# Refining a nanobody against the RNA-binding protein YhbY

Target, the ribosome assembly RNA-binding protein YhbY from Myxococcota: MMEAESEPKRPERRPRAELSSRQRKHLKGLAHHLDPLVRVGQEGLDERIAGALSEALERHELVKVKVLEGAPIGRAEAGPWLAEACGAHHIGTIGRIAILYRRHPEKPQITLPR

Starting binder, a nanobody of 121 residues: EVQLVESGGGLVQPGRSLTLSCAASGFTSSKIAMTWYRQAPGKQRELVAFIIGDAAFQADSVKGRFTISRDNAKNSIYLQMNSLRPEDTALYYCAAFDRGDGYFHEFWQYWGQGTQVTVSS

The two are predicted to dock like this:
């Protein structure tokens, strides 16, 4: 008996755009100055954390997630999981900080190099 | 209609193995993200393993003992559990994200009813 499921609704599909190495390096540089907005604690990875990250990505496009020492997962696992759950790019992980990026489809804020 | 059906649970002695399976149906995408979680009585649910494309990830507590795999033709994932310990006793759930489109990244996480694994002498 898990948490109640959200009512299903299927918005129109959009594939993630691939990022070049130059674009990833640029995003990593921008992220250096950011504070983590989302934290993974003892509850681990589930839809609540994915939802929190998705909301942060909608507002900021580039978000750091900190994996707290009490989390029941390894720090290398959060980035890939969250990227898949949120349809985002895992830019990299430095220590316990995963860097996630998701371009807003209509109102992008971050300009990427060519 | 989305359905996730777990099977393969049971009572086993410590050190033994089990294979759990989770069959998914009703999804529109063949690239759904699928994850195994477990929950013991009185404890919070924890992530056990997940698979993205061909890449498998396991939680530190089960790394080296549990292996996740996928059969895309059957829309199924499997959890091979070796060297089982009493602390692995839990109700095991599979879950799937149906992102539909990636747009706005609204997602629905669907859960099975779970299959019980009990590791005891």
């Amino acid at each position: 008996m898990m948490e109640a499921e959200s009512e299903p609704k299927r918005p129109e599909r959009r594939p993630r755009a691939e990022l070049s190495s130059r674009q990833r390096k640029h995003l990593k540089g921008l992220a250096h100055h950011l504070d983590p907005l989302v934290r993974v604690g003892q509850e681990g990875l589930d839809e609540r954390i994915a939802g929190a990250l998705s909301e942060a990505l909608e507002r900021h496009e580039l978000v750091k997630v900190k994996v707290l020492e009490g989390a029941p997962i390894g720090r290398a696992e959060a980035g890939p999981w969250l990227a898949e759950a949120c349809g985002a790019h895992h830019i990299g992980t430095i220590g316990r900080i995963a860097i996630l990026y998701r371009r807003h489809p209509e109102k992008p804020q971050i300009t990427l190099p060519r | 209609e989305v359905q996730l059906v777990e099977s393969g649970g049971g009572l086993v002695q410590p050190g033994r193995s089990l294979t759990l399976s989770c069959a998914a149906s009703g999804f529109t995408s063949s690239k759904i993200a699928m994850t195994w979680y477990r929950q013991a009585p009185g404890k919070q649910r924890e992530l056990v393993a997940f698979i993205i494309g061909d890449a498998a990830f396991q939680a530190d507590s089960v790394k080296g003992r549990f292996t996740i795999s996928r059969d895309n033709a059957k829309n199924s994932i499997y959890l091979q559990m070796n060297s089982l310990r009493p602390e692995d006793t839990a109700l095991y759930y599979c879950a799937a994200f149906d992102r539909g489109d990636g747009y706005f990244h609204e997602f629905w996480q669907y859960w099975g009813q779970g299959t019980q694994v009990t590791v005891s002498s």

The site centres on two helical stretches of the target, one carrying Glu47, Ala50 and Ser54, the other Glu77, Pro80, Trp81, Glu84 and Ala85. The nanobody meets this mixture of nonpolar and acidic side chains with its three CDR loops and part of its framework. Residues are numbered sequentially along each chain, not by an antibody scheme. All structures and effects on binding described here are computed, not measured.

## 1. Ala33Lys and Gln109Arg

In the starting binder, Ala33 of CDR1 rests against target Glu84, while Gln109 of CDR3 touches target Glu47 and hydrogen-bonds to its backbone. Once both mutations are made, the binder is predicted to grip more loosely, so the starting design remains the running best. The candidate cannot be placed reliably on the target, leaving no contacts to explain the loss.

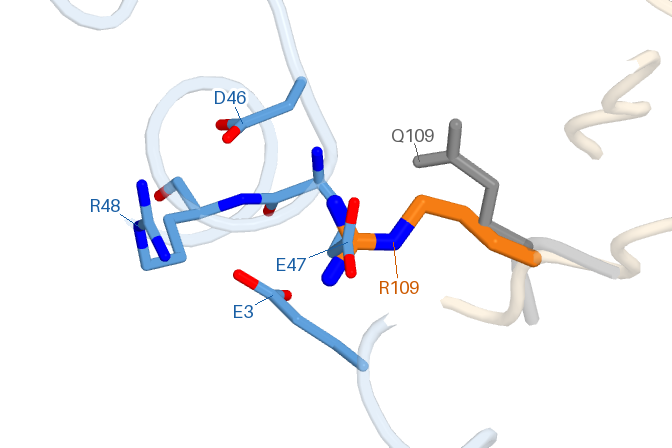
Gln109Arg laid onto the earlier pose, with the old side chain gray, the new one orange, and target residues including Asp46, Glu47 and Arg48 blue. The close-ups each come from a single predicted structure, whose polar contacts are dashed; the text follows the consensus of the predictions, so the two can differ.

## 2. Ile52Ser and Ala55Lys

In CDR2, Ile52 lies against target Pro80 and Glu84, and Ala55 has no lasting contact. The double variant is predicted to perform better than the running best, and replaces it. Ser52 still touches Pro80 and adds a hydrogen bond to its backbone. Lys55 finds no steady partner, although its charge may suit the acidic surface. Either mutation could account for the gain.

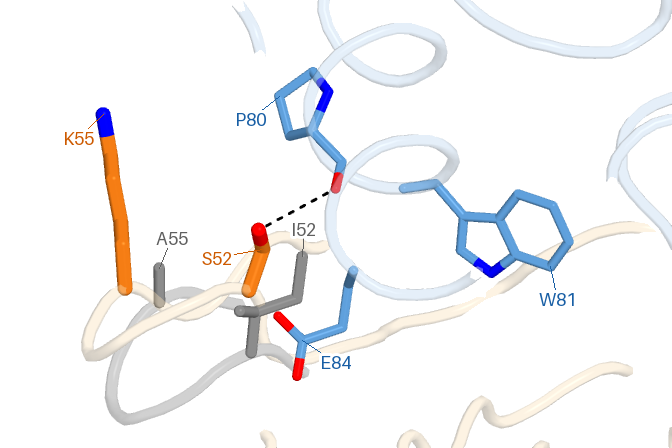
Ile52Ser and Ala55Lys with target Pro80, Trp81 and Glu84.

## 3. Asp101Glu and Phe104Val

In CDR3, Asp101 forms a salt bridge with target Arg13, and Phe104 touches target Pro11. Carrying both mutations, the binder is essentially unchanged in predicted binding, and neither is kept. Glu101 loses the bridge, while Val104 settles against target Glu55 and Glu58. The loop may simply trade one set of contacts for another.

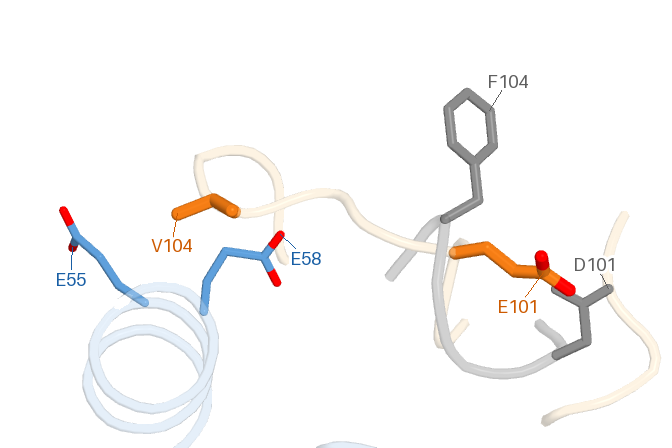
Phe104Val and Asp101Glu with target Glu55 and Glu58, the old binder laid onto the new pose.

## 4. Ala33Leu and His105Asn

Binder Ala33 reaches only target Glu84, and His105 of CDR3 grazes target Ser54 and Arg102. Introducing the pair improves computed binding, and both are carried forward. Leu33 spans target Trp81, Glu84 and Ala85, and Asn105 hydrogen-bonds to Ser54. Fuller nonpolar packing, the new bond or both apparently outweigh the loss of a salt bridge from binder Arg99 to Glu84.

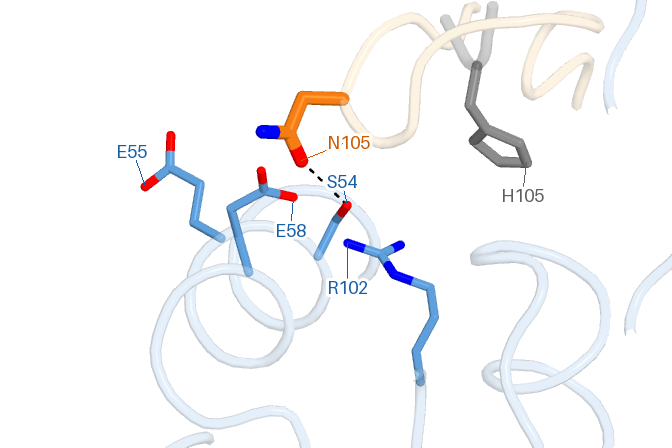
His105Asn with target Ser54, Glu55, Glu58 and Arg102, the old binder laid onto the new pose.

## 5. Asp101Asn

Binder Asp101 now holds target Arg13 through a hydrogen bond between their backbones. Removing its charge has no net effect on predicted binding, so aspartate stays. Asn101 only brushes target Glu12 and Arg13, which suggests that neither the charge nor the bond contributes much.

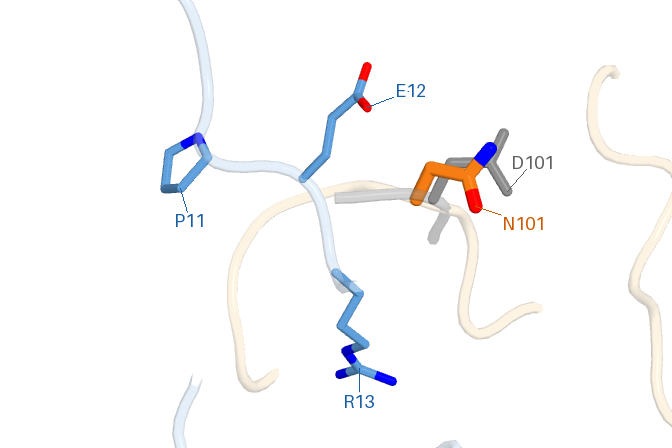
Asp101Asn with target Pro11, Glu12 and Arg13.

## 6. Phe97Leu

Phe97, at the start of CDR3, contacts target Glu47, Ala50, Trp81 and Ala85. Given leucine here, the nanobody is expected to bind better, and this becomes the running best. Leu97 keeps all those partners but Ala50, while binder Leu47 gains target Ile73 and binder Phe107 gains target Glu47. A smaller nonpolar side chain probably lets the surrounding surfaces settle together.

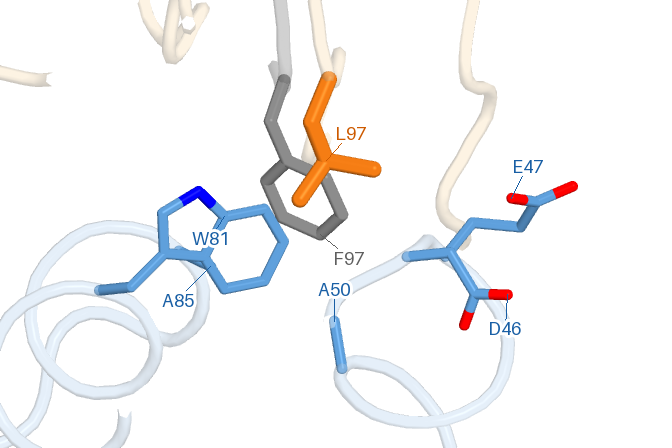
Phe97Leu with target Glu47, Ala50, Trp81 and Ala85.

## 7. Ser52His and Gln109Lys

Binder Ser52 hydrogen-bonds to the backbone of target Pro80. Binder Gln109 does the same with target Glu47 and also touches target Asp46. With both replaced, the modelled grip is looser, and the candidate is set aside. His52 hydrogen-bonds to target Glu84 and Lys109 forms a salt bridge with Glu47, but both bonds to the backbone disappear, along with packing elsewhere. The new polar contacts seem not to repay those losses.

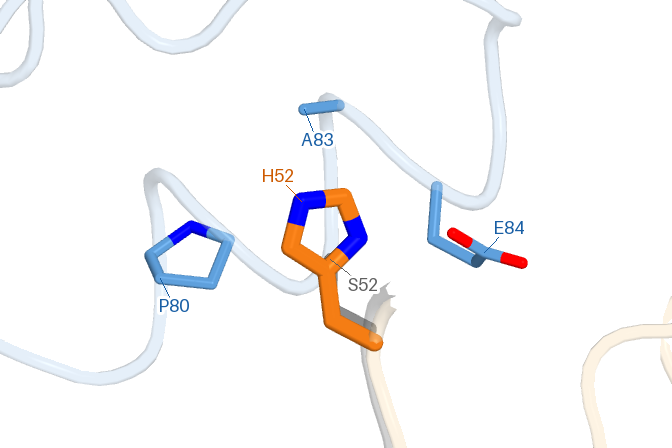
Ser52His with target Pro80, Ala83 and Glu84.

## 8. Asp54Arg

Asp54 of CDR2 makes no stable contact with the target. The arginine variant is predicted to perform on par with the running best and is not adopted. Arg54 also lacks a partner, so the charge reversal probably lies too far away to matter.

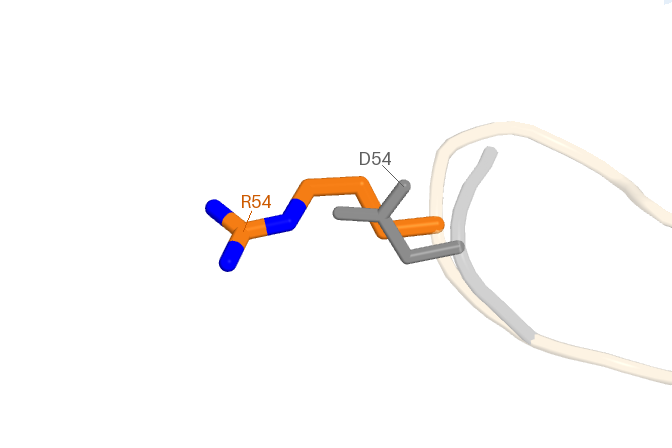
Asp54Arg, with no target residue near enough to draw.

## 9. Gln58Lys

Gln58 of CDR2 only skims target Glu77. With lysine in its place, computed binding is about the same, and glutamine is retained. Lys58 likewise skims Glu77 without forming a salt bridge. Opposite charges appear to offer little at so marginal a contact.

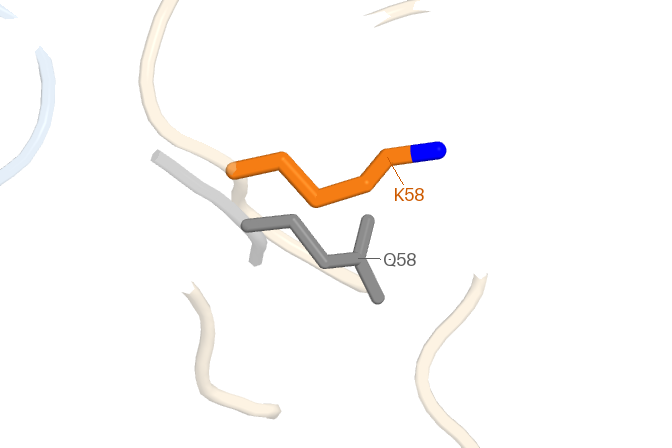
Gln58Lys, with no target residue within drawing distance.

## 10. Trp108Arg

Trp108 of CDR3 has no steady partner in the running best. Introducing arginine brings a predicted improvement, and the mutation is kept. Arg108 merely grazes target Glu47, so direct contact hardly explains the gain. Attraction to the acidic surface may help, as may repacking: binder Leu47 gains target Glu77 and Trp81, and binder Phe50 exchanges target Glu77 for Glu84.

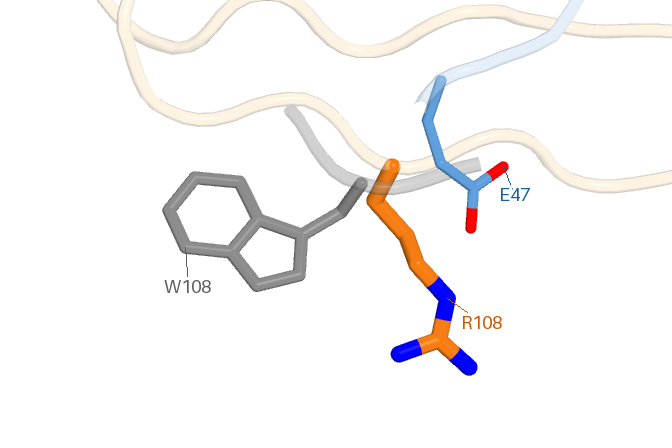
Trp108Arg with target Glu47.

## 11. Tyr103Gly

Tyr103 of CDR3 lies along target Arg10 and Pro11, hydrogen-bonding to the Arg10 backbone. Deleting its side chain has no net effect on modelled binding, and the running best stands. Gly103 makes only glancing contact with target Arg13. The target's N-terminal segment may be too mobile to reward packing.

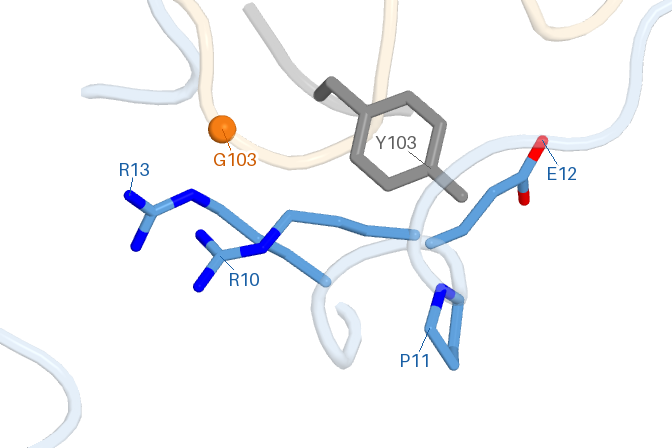
Tyr103Gly with target Arg10, Pro11, Glu12 and Arg13.

## 12. Phe104Ser

Binder Phe104 now touches target Arg13, Ala85, Cys86 and Gly87, and its backbone hydrogen-bonds to target Ser54. Given serine, the nanobody is expected to bind no differently, so phenylalanine stays. Ser104 scarcely reaches the target, but binder Asn105 gains a hydrogen bond to target Glu55, perhaps in compensation.

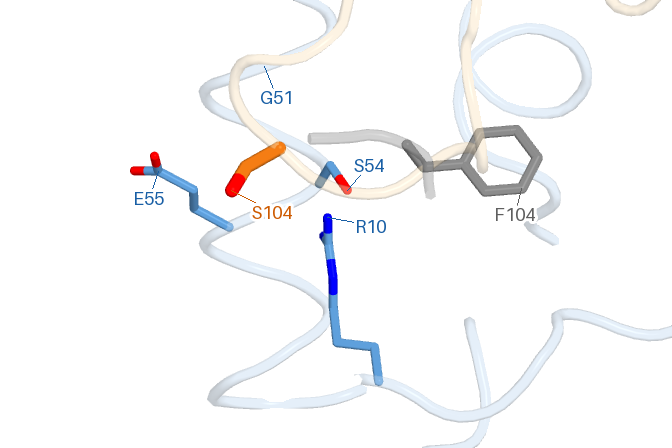
Phe104Ser with target Arg10, Gly51, Ser54 and Glu55, the old binder laid onto the new pose.

## 13. Tyr103His and Gln109Lys

Binder Tyr103 contacts target Arg10 and Pro11. Binder Gln109 hydrogen-bonds to the backbone of target Leu45 and, through its own backbone, to target Glu47. Once both are mutated, the predicted grip loosens, and the pair is dropped. His103 has no stable contact, and Lys109 keeps the bond to Leu45 but not that to Glu47. Since position 103 tolerates glycine, Lys109 is the likelier cause, although it is not tested alone.

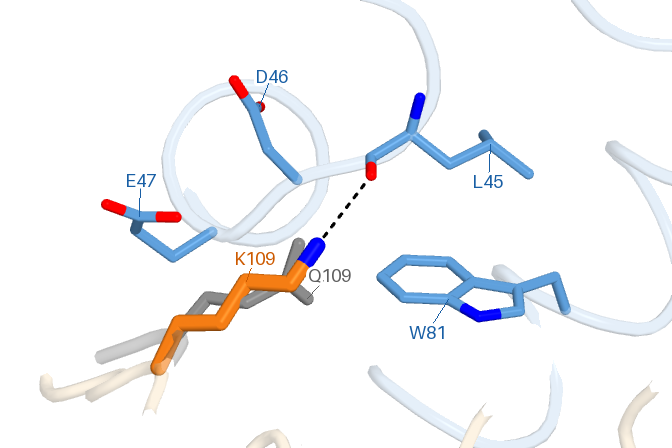
Gln109Lys with target Leu45, Asp46, Glu47 and Trp81.

## 14. Gly102Gln

Gly102 of CDR3 pairs its backbone with that of target Arg13. The glutamine variant is computed to match the running best and is not taken up. Gln102 instead hydrogen-bonds to target Ser54, Ala85 and Arg102, while binder Leu47 loses target Trp81. Gains and losses plausibly cancel.

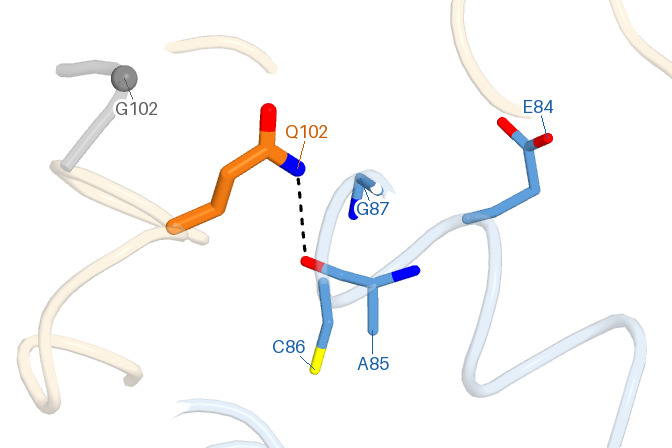
Gly102Gln with target Glu84, Ala85, Cys86 and Gly87, the old binder laid onto the new pose.

## 15. Tyr103Gly and Phe104Ser

Between them, these binder rings cover target Arg10, Pro11, Arg13 and Ala85 through Gly87. Lacking both, the binder is effectively unchanged in predicted binding, and the running best is retained. Gly103 brushes the target, Ser104 has no lasting partner, and binder Asn105 gains a bond to target Ser54. It therefore seems unlikely that one ring merely covers for the other in the single mutants.

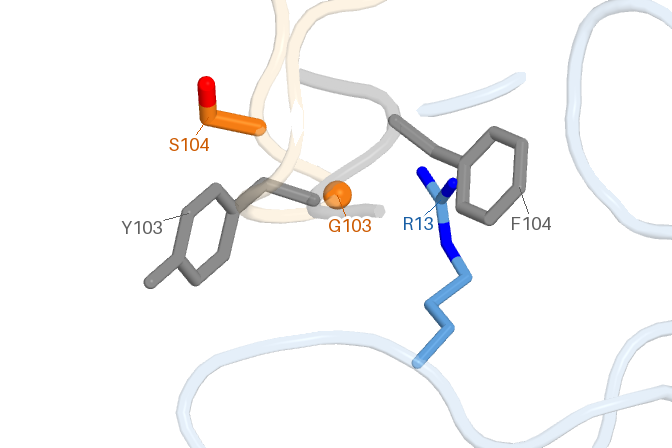
Tyr103Gly and Phe104Ser with target Arg13, the old binder laid onto the new pose.

## 16. Leu33Met

Binder Leu33 nestles against target Trp81, Glu84 and Ala85. Introducing methionine produces no real shift in computed binding, so leucine remains. Met33 touches the same residues, suggesting that nonpolar character and moderate size matter more than exact shape.

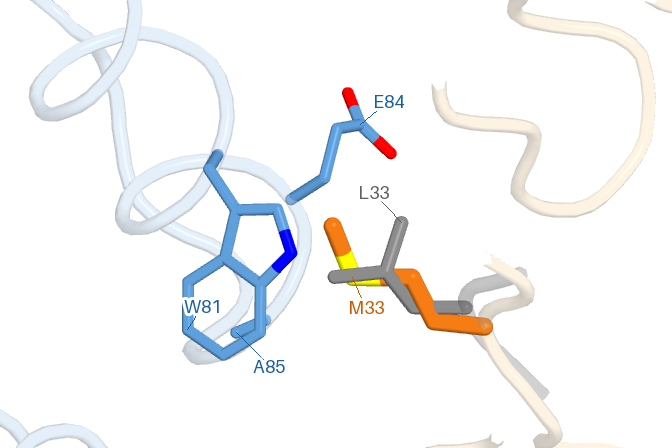
Leu33Met with target Trp81, Glu84 and Ala85.

## 17. Phe57Leu

Phe57 of CDR2 leans on target Glu77 and Pro80. The change to leucine has no net predicted effect and is not kept. Leu57 retains only Pro80, while the backbone of binder Asp60 gains a hydrogen bond to Glu77. Covering the proline may be all this position needs to do.

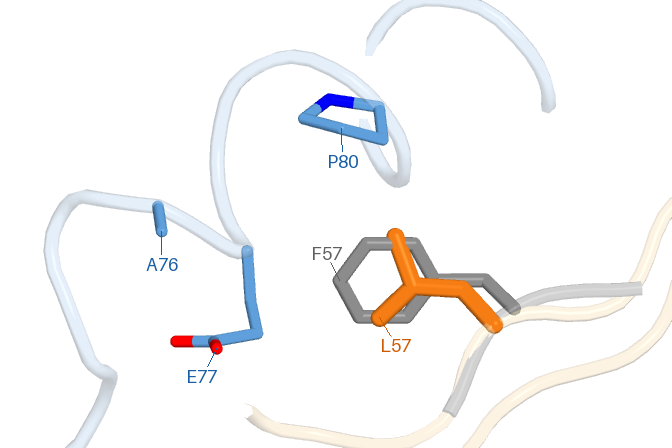
Phe57Leu with target Ala76, Glu77 and Pro80.

## 18. Leu33Lys

This candidate again replaces binder Leu33, the partner of target Trp81, Glu84 and Ala85. Given lysine, the nanobody is expected to bind far worse, and leucine stays. Lys33 touches the same residues but forms no salt bridge with Glu84, and binder Phe50 and Lys55 lose their packing against that glutamate. The likely cost is confining an unpaired charge on a largely nonpolar patch, which would also fit candidate 1.

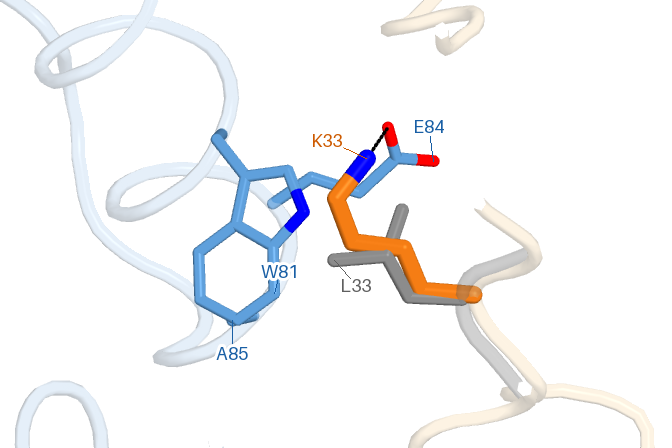
Leu33Lys with target Trp81, Glu84 and Ala85.

## 19. Thr35Trp and Leu97Tyr

Thr35 of CDR1 hydrogen-bonds to target Trp81, and binder Leu97 fits against target Glu47, Trp81 and Ala85. With both enlarged, the binder is predicted to grip far more loosely, and the candidate is discarded. Trp35 touches Trp81 without the hydrogen bond, Tyr97 lies against target Ala50 and Ala85, and the binder shifts position. Crowding is the probable cause, although the two mutations cannot be judged separately.

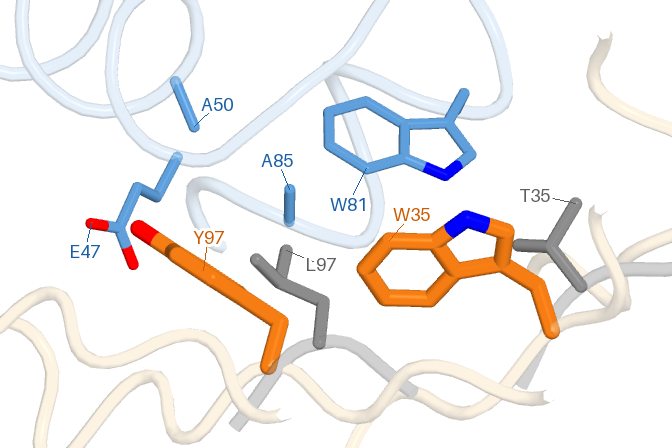
Thr35Trp and Leu97Tyr with target Glu47, Ala50, Trp81 and Ala85.

## The resulting design

The overall best is candidate 10, which carries Ala33Leu, Ile52Ser, Ala55Lys, Phe97Leu, His105Asn and Trp108Arg. It is predicted to bind far better than the starting nanobody, and its interface is modelled with confidence.

Final sequence: EVQLVESGGGLVQPGRSLTLSCAASGFTSSKILMTWYRQAPGKQRELVAFISGDKAFQADSVKGRFTISRDNAKNSIYLQMNSLRPEDTALYYCAALDRGDGYFNEFRQYWGQGTQVTVSS

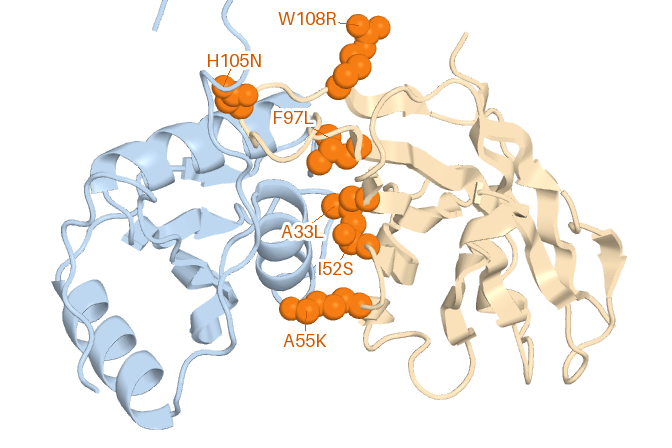
The whole final complex, with the target pale blue, the binder pale orange and side chains that differ from the start as orange spheres.

## What the target wants from a binder

The predictions favor a close, uncrowded fit around target Trp81 and Ala85. Binder position 33 suits a medium nonpolar side chain, either leucine or methionine, and position 97 prefers leucine to phenylalanine. Binder Thr35 supplies a compact hydrogen-bonding partner for Trp81, with binder Leu47 and Phe50 completing the packing.

Around this core, the favored design has Ser52 and Lys55, which arrive together and ultimately engage target Glu84 through a hydrogen bond and a salt bridge, respectively. Near target Glu47, the predictions favor arginine at binder position 108 and retaining glutamine at 109. Binder positions 54, 57, 58 and 101 through 104 tolerate substitution, even where their contacts look extensive.

The predictions argue against lysine at binder position 33 and against large aromatic rings at 35 and 97 together. Positive charge at 109 is also suspect, although it appears only in double mutants. Acidic as this site is, a nearby glutamate is not reason enough to add a positive charge, particularly where it displaces nonpolar packing or a hydrogen bond involving the backbone.